Mutations in a nanobody directed at a cupin barrel protein

An arginine, far in sequence from the rest of the site, sat in a loop of the target, the Cupin 2 conserved barrel domain-containing protein from Intrasporangiaceae. The remainder of the site combined strands bearing hydrophobic and basic side chains with loops rich in serine and proline. The binder was a nanobody, numbered here sequentially along its chain. All structures and outcomes below were predicted by a model, and none was checked by experiment.

Target sequence: MAEGISIGGRPAEDAPAPWEAIPSEPGAPAVVDLTAYGEGLLAQARADARGKASAPVLKSERQRALLVALTVGAGLAEHSSPPAASLHVLSGRFRLYAGDVEWICGPGQLVAIPPERHAVDCLEDGVFLLTVTPPARS

Starting nanobody: QVQLVESGGGLVRTGGSLRLSCAASGSTFGLGTAKWYRQAPGLQREWIATIYGDGDTDYASSVEGRFTGSRENEETVYLYLNNLEPEDTAVYYCEVFILGEIDIYWGQGTQVTVSS

Predicted structure:
Amino acid sequence: MAEGISIGGRPAEDAPAPWEAIPSEPGAPAVVDLTAYGEGLLAQARADARGKASAPVLKSERQRALLVALTVGAGLAEHSSPPAASLHVLSGRFRLYAGDVEWICGPGQLVAIPPERHAVDCLEDGVFLLTVTPPARS
Amino acid sequence: QVQLVESGGGLVRTGGSLRLSCAASGSTFGLGTAKWYRQAPGLQREWIATIYGDGDTDYASSVEGRFTGSRENEETVYLYLNNLEPEDTAVYYCEVFILGEIDIYWGQGTQVTVSS
């Protein structure tokens, strides 16, 4: 196992976490174990006063992915998405909602995030993968 | 740690213009909804503009038609202040949802002073 990936713990104080590392663009990316990453992030979210933690797992000019862990009662406040986004649940259960419409997603389920203003509630502690296409440069 | 920095404030005469900016330091993964507020000494913060992730905008009636919000890129938003009046004097703050942090952050503020 490469240094800096740990489950239930933090890397050495001065070393960057492996998930803070480089976008995949310039070279061959390392394989990301989303299950192991997710377990570590969920431990962080449970220790966090706001009940949440996240880590970039893919960053390139046209594609970005963020792993997000939430605990029950935590969520993502209402906001607008970039032009294309999806939410893929790895564990737990989440409510995505926009106005009066909601989608309940559990493990293995994927939902396209609506372009309207939306929010996410955590119904059961867990982890989801957020994939987005960044807006074009102006 | 991620910080938001407002800049572009200063001293201008009545009728003048300024461009405020709100830029994130560090890797943000992108900015979501941004809001601008202002606060004169001893008063509560007043919402003045919202710039949504899709570029749509809303304004408080006190500034509509004079102030314009926009996005420069995925890490910077602007607020253009036109036809400034002495009552626009305040510290201006941005509040931004930072995608990579999945949270809302505030800047330290930038002072705008409008003289007669």

At the start, binder Phe29 in CDR1 lay against target Pro56, Lys59, Arg64, Ala65 and Leu66, while Tyr52 in CDR2 hydrogen-bonded to that loop arginine, Arg117. In CDR3, Phe97 met target His79, Ile102 rested on the strands, and Asp103 paired with target Arg50 and Lys52. Framework Glu74 formed a salt bridge with target Arg64.

G32L+T33E, in CDR1, was predicted to boost binding greatly. The original glycine and threonine had only grazed the loop around target Ser80. Leu32 now packed against target Pro82, and Glu33 hydrogen-bonded to Ser80 and formed a salt bridge with Arg117, which lost its bond to binder Tyr52. A hydrophobic group beside a proline and an acid beside an arginine both made chemical sense, although their shares could not be separated. This variant became the running best.

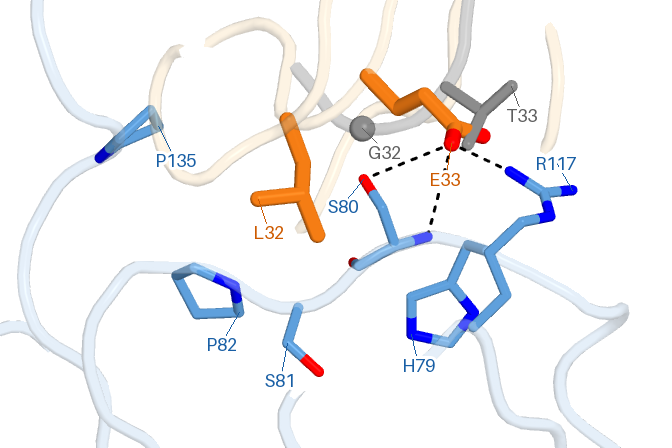
G32L+T33E near target Ser80, Pro82 and Arg117, with old side chains in gray, new ones in orange and target residues in blue. These views use one predicted model apiece and draw its polar contacts as dashes; the description keeps to bonds found in a majority of the models.

G53D+F97W+L99F left the nanobody far less likely to bind, by the model. Binder Gly53 had made backbone hydrogen bonds to target Ser80 and Ala136, Phe97 had touched His79, and Leu99 had met Leu66 and Val132. All three replacements were larger, so crowding was possible, but no reliable pose emerged to show it.

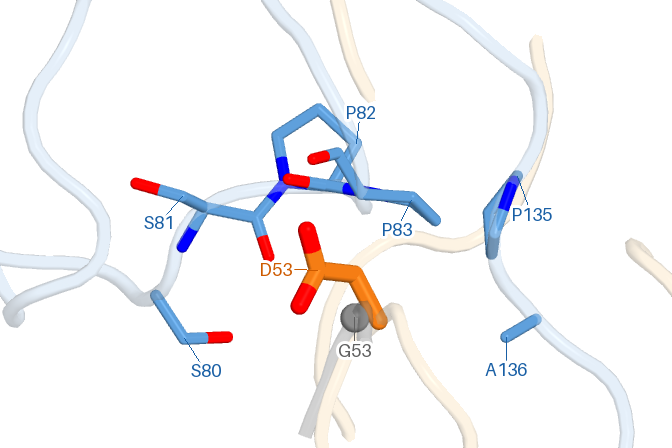
G53D, laid onto the earlier design's pose, near target Ser80, Pro82 and Ala136.

L31I+D54S+I102V came out ahead in the prediction and became the running best. Binder residue 31 still only brushed target Pro135, and residue 54 kept its backbone bond to Ser81. Val102 retained the backbone bond to target Lys52 and the packing on Val68 and Leu76, but no longer packed against Lys52 or target Ser54. Binder Ile104 also reached target Ala77. These modest shifts did not clearly explain the gain.

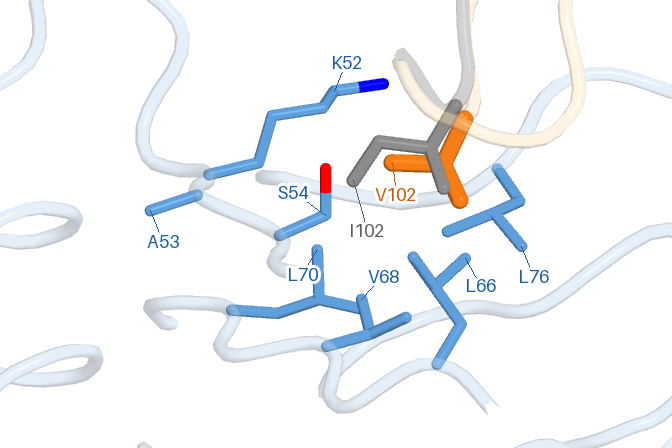
I102V beside target Lys52, Ser54, Val68 and Leu76.

Y52G was computed to be favorable and was carried forward in the new running best. The tyrosine had leaned on target Ser80, which glycine scarcely reached. Binder Ser54 gained a hydrogen bond to the backbone of target Ser81, while Glu33 lost its bond to Ser80 and Ile104 left Ala77. Removing the ring may have let CDR2 settle against the target loop.

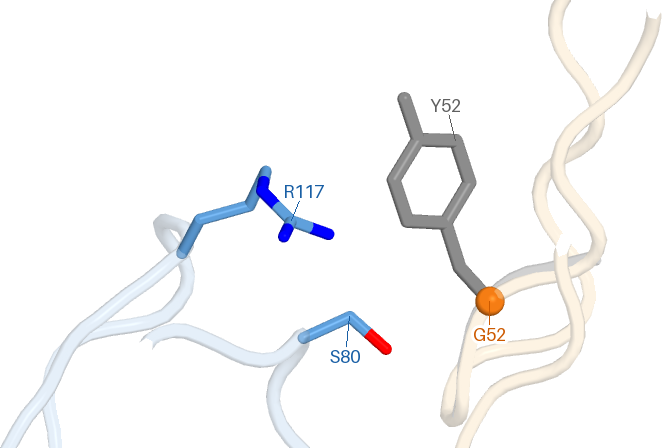
Y52G near target Ser80 and Arg117.

S54V made essentially no difference to the prediction, and the running best was kept. The binder's serine had hydrogen-bonded to the backbone of target Ser81 and Pro82, whereas valine packed against Pro83. Nonpolar contact apparently compensated for the lost bonds.

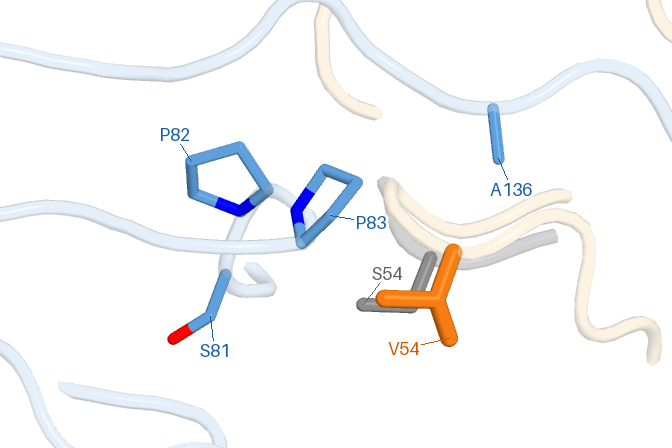
S54V beside target Ser81, Pro82 and Pro83.

G53R was predicted to diminish binding sharply. Arginine packed on target Pro82 and Pro83, but gave up the glycine's backbone bonds to Ser80 and Ala136 and brought a positive charge close to target Arg64. Neighboring binder Ser54 also lost its bonds to Ser81. This single mutation suggested that position 53 had little room for a side chain, with repulsion perhaps adding to the cost.

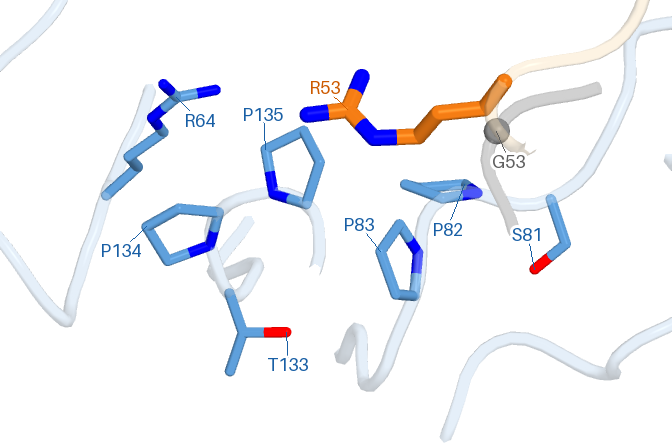
G53R among target Arg64, Pro82 and Pro83.

With L32F+E33T+V102I, the nanobody fell far behind in the prediction. Phe32 traded the leucine's contact with target His79 for Ser81 and Pro135, and Ile102 regained packing on target Lys52 and Ser54. Thr33, short and uncharged, lost the salt bridge to Arg117, and binder Asp103 lost its pairing with Lys52. The added packing seemingly could not offset the missing charge pairs.

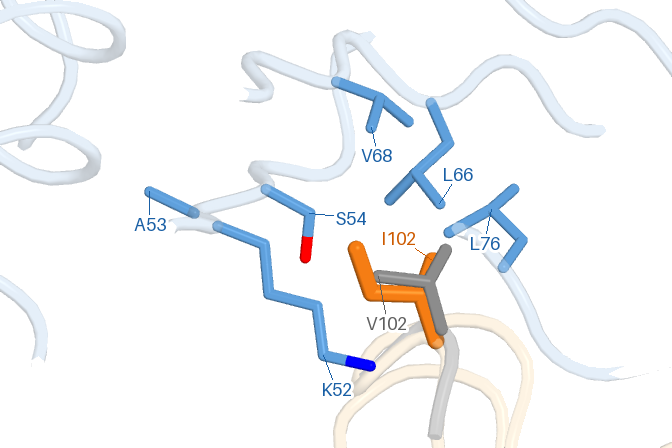
V102I near target Lys52, Ser54, Val68 and Leu76.

F29H+E33R was computed to be strongly unfavorable. It put a smaller, polar ring where binder Phe29 had covered target Pro56 and Leu66, and a positive charge where Glu33 had paired with Arg117. Either could have been damaging, but the model found no convincing pose in which to judge them.

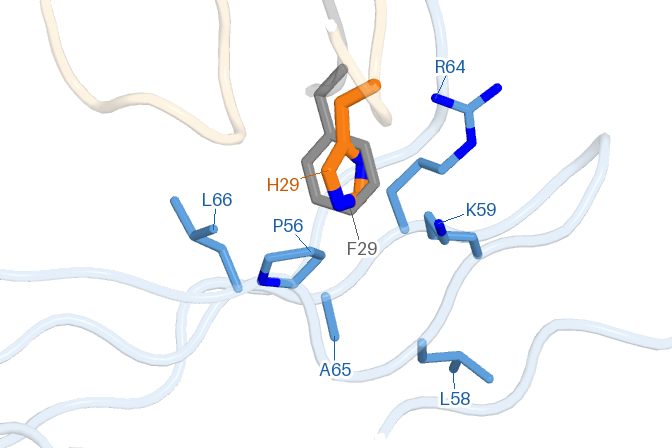
F29H with target Pro56, Lys59, Arg64 and Leu66.

By the model, F29W+F97H was much less likely to bind. Trp29 kept contact with target Pro56, Arg64 and Leu66 but, despite its size, lost Lys59 and Ala65. His97 stayed on target His79 and lost Leu76. Backbone bonds from binder Gly53 to Ala136 and from Val102 to Lys52 also disappeared. Aromatic character alone thus seemed insufficient at one or both positions, even with a new salt bridge from framework Glu72 to target Arg137.

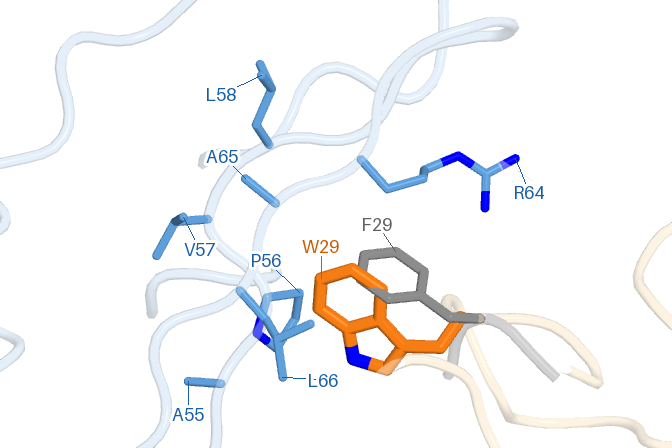
F29W against target Pro56, Arg64 and Leu66.

A large drop in predicted binding followed G55P+F97T. Binder Gly55 had lightly touched target Ala136 and Ser138, while proline made no consistent contact. Thr97 hardly reached His79 and lost Leu76. Binder Gly53 also lost both backbone bonds, so a stiffened CDR2 and the missing CDR3 ring were each plausible causes.

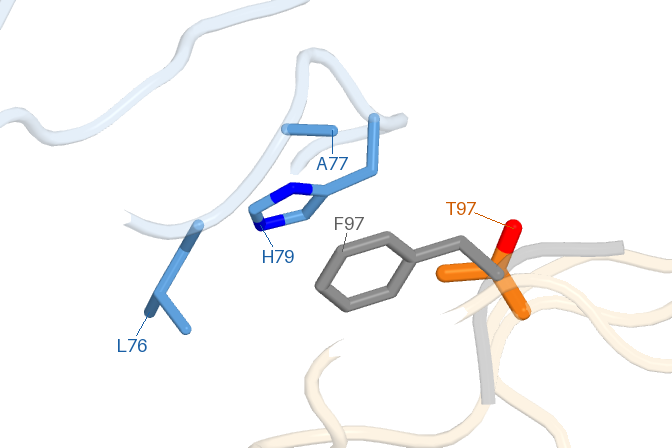
F97T near target Leu76, Ala77 and His79.

E33T+S54W+G100V came out far behind in the prediction. Binder Trp54 spread over target Ser81, Pro82, Pro83 and Pro115, and Val100 added packing on Pro56 and Leu66 while keeping its backbone bond to target Ser54. Thr33 hydrogen-bonded to Ser80 but lacked the Arg117 salt bridge, and binder Asp103 lost Lys52. Once again, extra packing appeared to be a poor exchange for charge pairing.

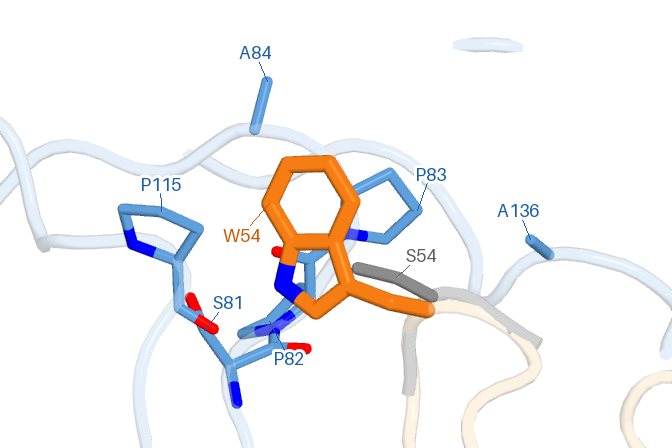
S54W beside target Ser81, Pro82, Pro83 and Pro115.

F97W+V102F was computed to be unfavorable. Trp97 remained on target His79 but shifted from Leu76 to Ala77. Phe102 lay across target Lys52, Ala53, Ser54 and Leu76, without the valine's Val68 contact or backbone bond to Lys52, and binder Asp103 also lost Lys52. The larger rings may have displaced CDR3 from the strands.

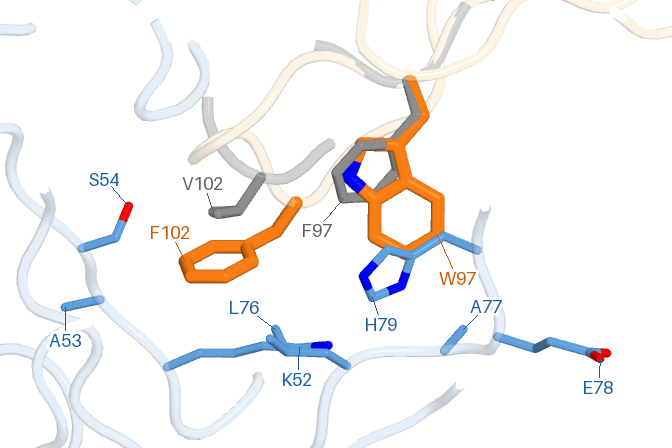
V102F+F97W, with the old binder laid onto the new pose, near target Lys52, Leu76 and His79.

The model judged G55F+G100V+D103Y far less likely to bind. It added bulk at binder Gly55, near target Ala136, and at Gly100, whose backbone had bonded to target Ser54. It also removed the acid that had paired with Arg50 and Lys52. Losing that charge was a reasonable suspect, but the pose was too uncertain to assign a cause.

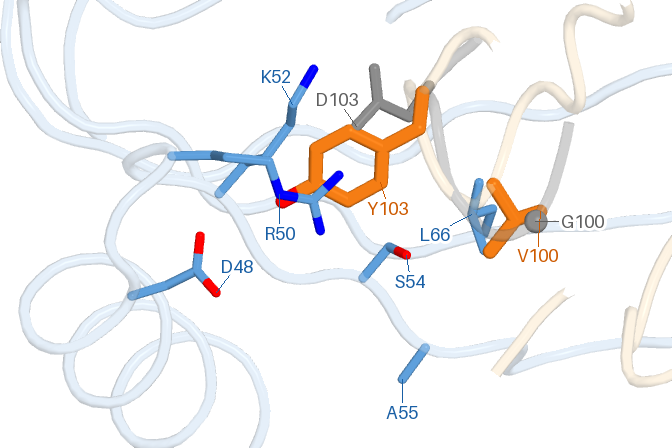
G100V+D103Y, laid onto the earlier design's pose, near target Arg50, Lys52 and Ser54.

F97L+Y105W was predicted to diminish binding. Leu97 kept target His79 but did not reach Leu76, and Trp105 lost the tyrosine's faint contact with Arg50. Binder Val102 also lost its Lys52 bond and Val68 packing, hinting at a wider loosening of CDR3.

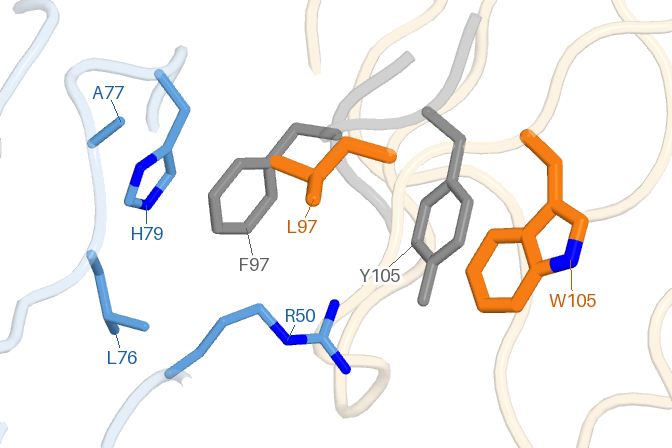
F97L+Y105W near target Arg50, Leu76 and His79.

K35E+L99W+G100W was computed to be highly unfavorable. Glu35 turned the binder lysine's like-charge approach to target Arg117 into a salt bridge. Trp99 packed on target Arg64 and Val132 where leucine had made only light contact, and Trp100 added Pro56. Meanwhile, binder Phe29 lost Ala65 and Phe97 lost Leu76. The new contacts did not explain the result, though adjacent tryptophans may have been hard to accommodate.

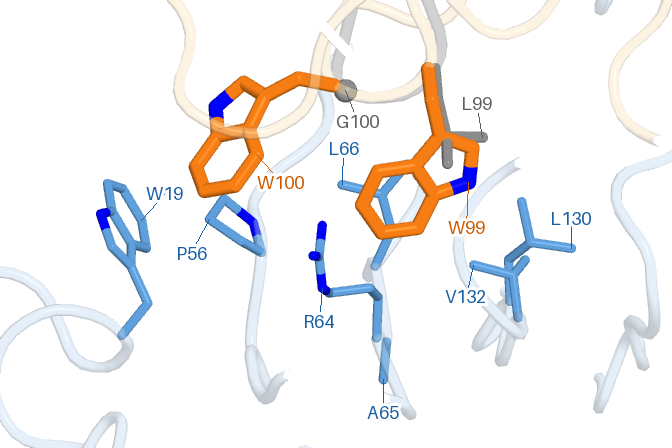
L99W+G100W among target Pro56, Arg64, Leu66 and Val132.

For K35M+F97L, predicted binding fell steeply. Methionine removed the binder's positive charge near target Arg117, and leucine replaced the ring that had spanned Leu76 and His79. No dependable pose was obtained, so the cause remained open. Relieving the apparent repulsion at position 35 had not rescued either variant in which it was tried.

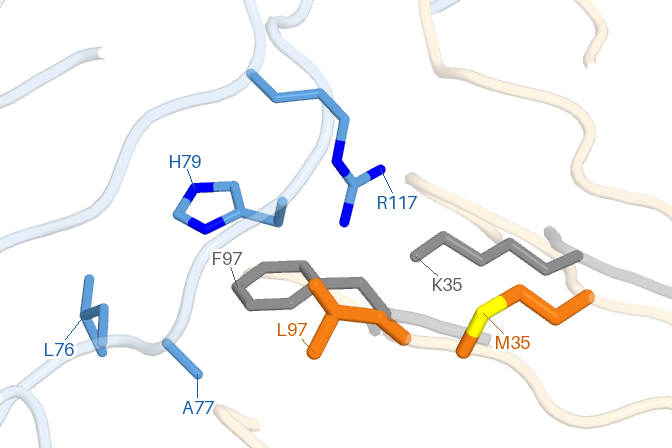
F97L+K35M near target Leu76, His79 and Arg117.

G52S came out about level in the prediction and was not adopted. Like glycine, serine only skimmed target Ser80. Binder Glu33 regained its bond to Ser80 and Ile104 its contact with Ala77, while Phe29 lost Ala65 and Ser54 lost a bond to target Ser81. Together with Y52G, this suggested that small size mattered more here than glycine itself.

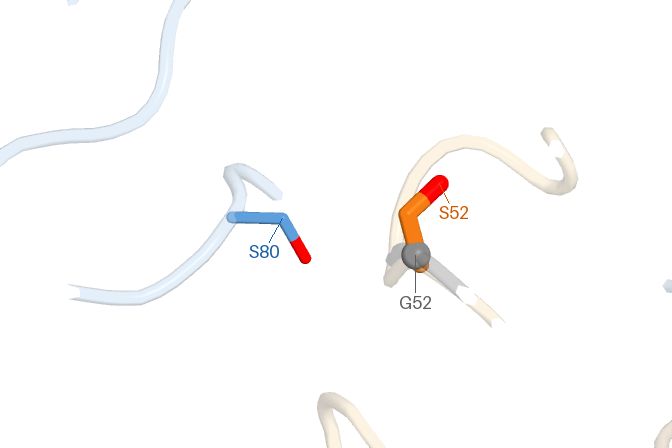
G52S beside target Ser80.

L32M+G53P+F97L was predicted to diminish binding severely. Met32 held target Pro82 but lost His79, and Leu97 again missed Leu76. Pro53 packed along target Ser80 to Pro82 and kept the Ala136 bond, but lost the one to Ser80, as might be expected of a residue with no backbone NH. Binder Ser54 and Arg71 also lost hydrogen bonds, although no single mutation could be held responsible.

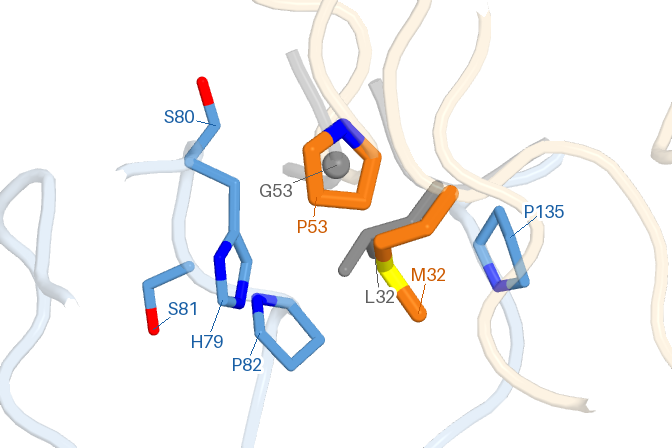
G53P+L32M near target His79, Ser80, Pro82 and Ala136.

The best design overall was the one reached with Y52G, carrying L31I+G32L+T33E+Y52G+D54S+I102V. It was far more likely to bind than the starting nanobody, by the model, and its interface was predicted with confidence.

Final nanobody: QVQLVESGGGLVRTGGSLRLSCAASGSTFGILEAKWYRQAPGLQREWIATIGGSGDTDYASSVEGRFTGSRENEETVYLYLNNLEPEDTAVYYCEVFILGEVDIYWGQGTQVTVSS

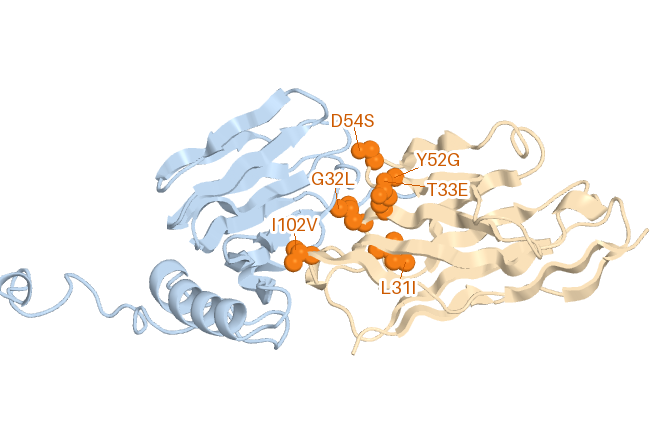
The whole final complex, with the target in pale blue, the binder in pale orange and side chains that differ from the start as orange spheres.

The predictions favored a binder that met this target's basic residues with acids: Glu33 facing Arg117, Asp103 facing Arg50 and Lys52, and Glu74, which was never varied, facing Arg64. They also favored hydrophobic side chains of fitting size, with binder Phe29 on the Pro56 and Leu66 patch, Leu32 on His79 and Pro82, Phe97 across Leu76 and His79, and Val102 on Val68 and Leu76. These preferences came from combined mutations and were therefore inferences, although every variant that replaced Phe29, Glu33 or Phe97 fell behind.

Single mutations gave clearer guidance in CDR2, which bound the loop around target Ser80 largely through backbone hydrogen bonds. There the predictions favored glycine or serine at binder position 52, glycine at 53, and serine or valine at 54. They argued against a side chain at 53, the loss of the acids at 33 and 103, and added bulk at 99, 100 or 102, since extra packing repeatedly failed to improve predicted binding when established contacts were lost.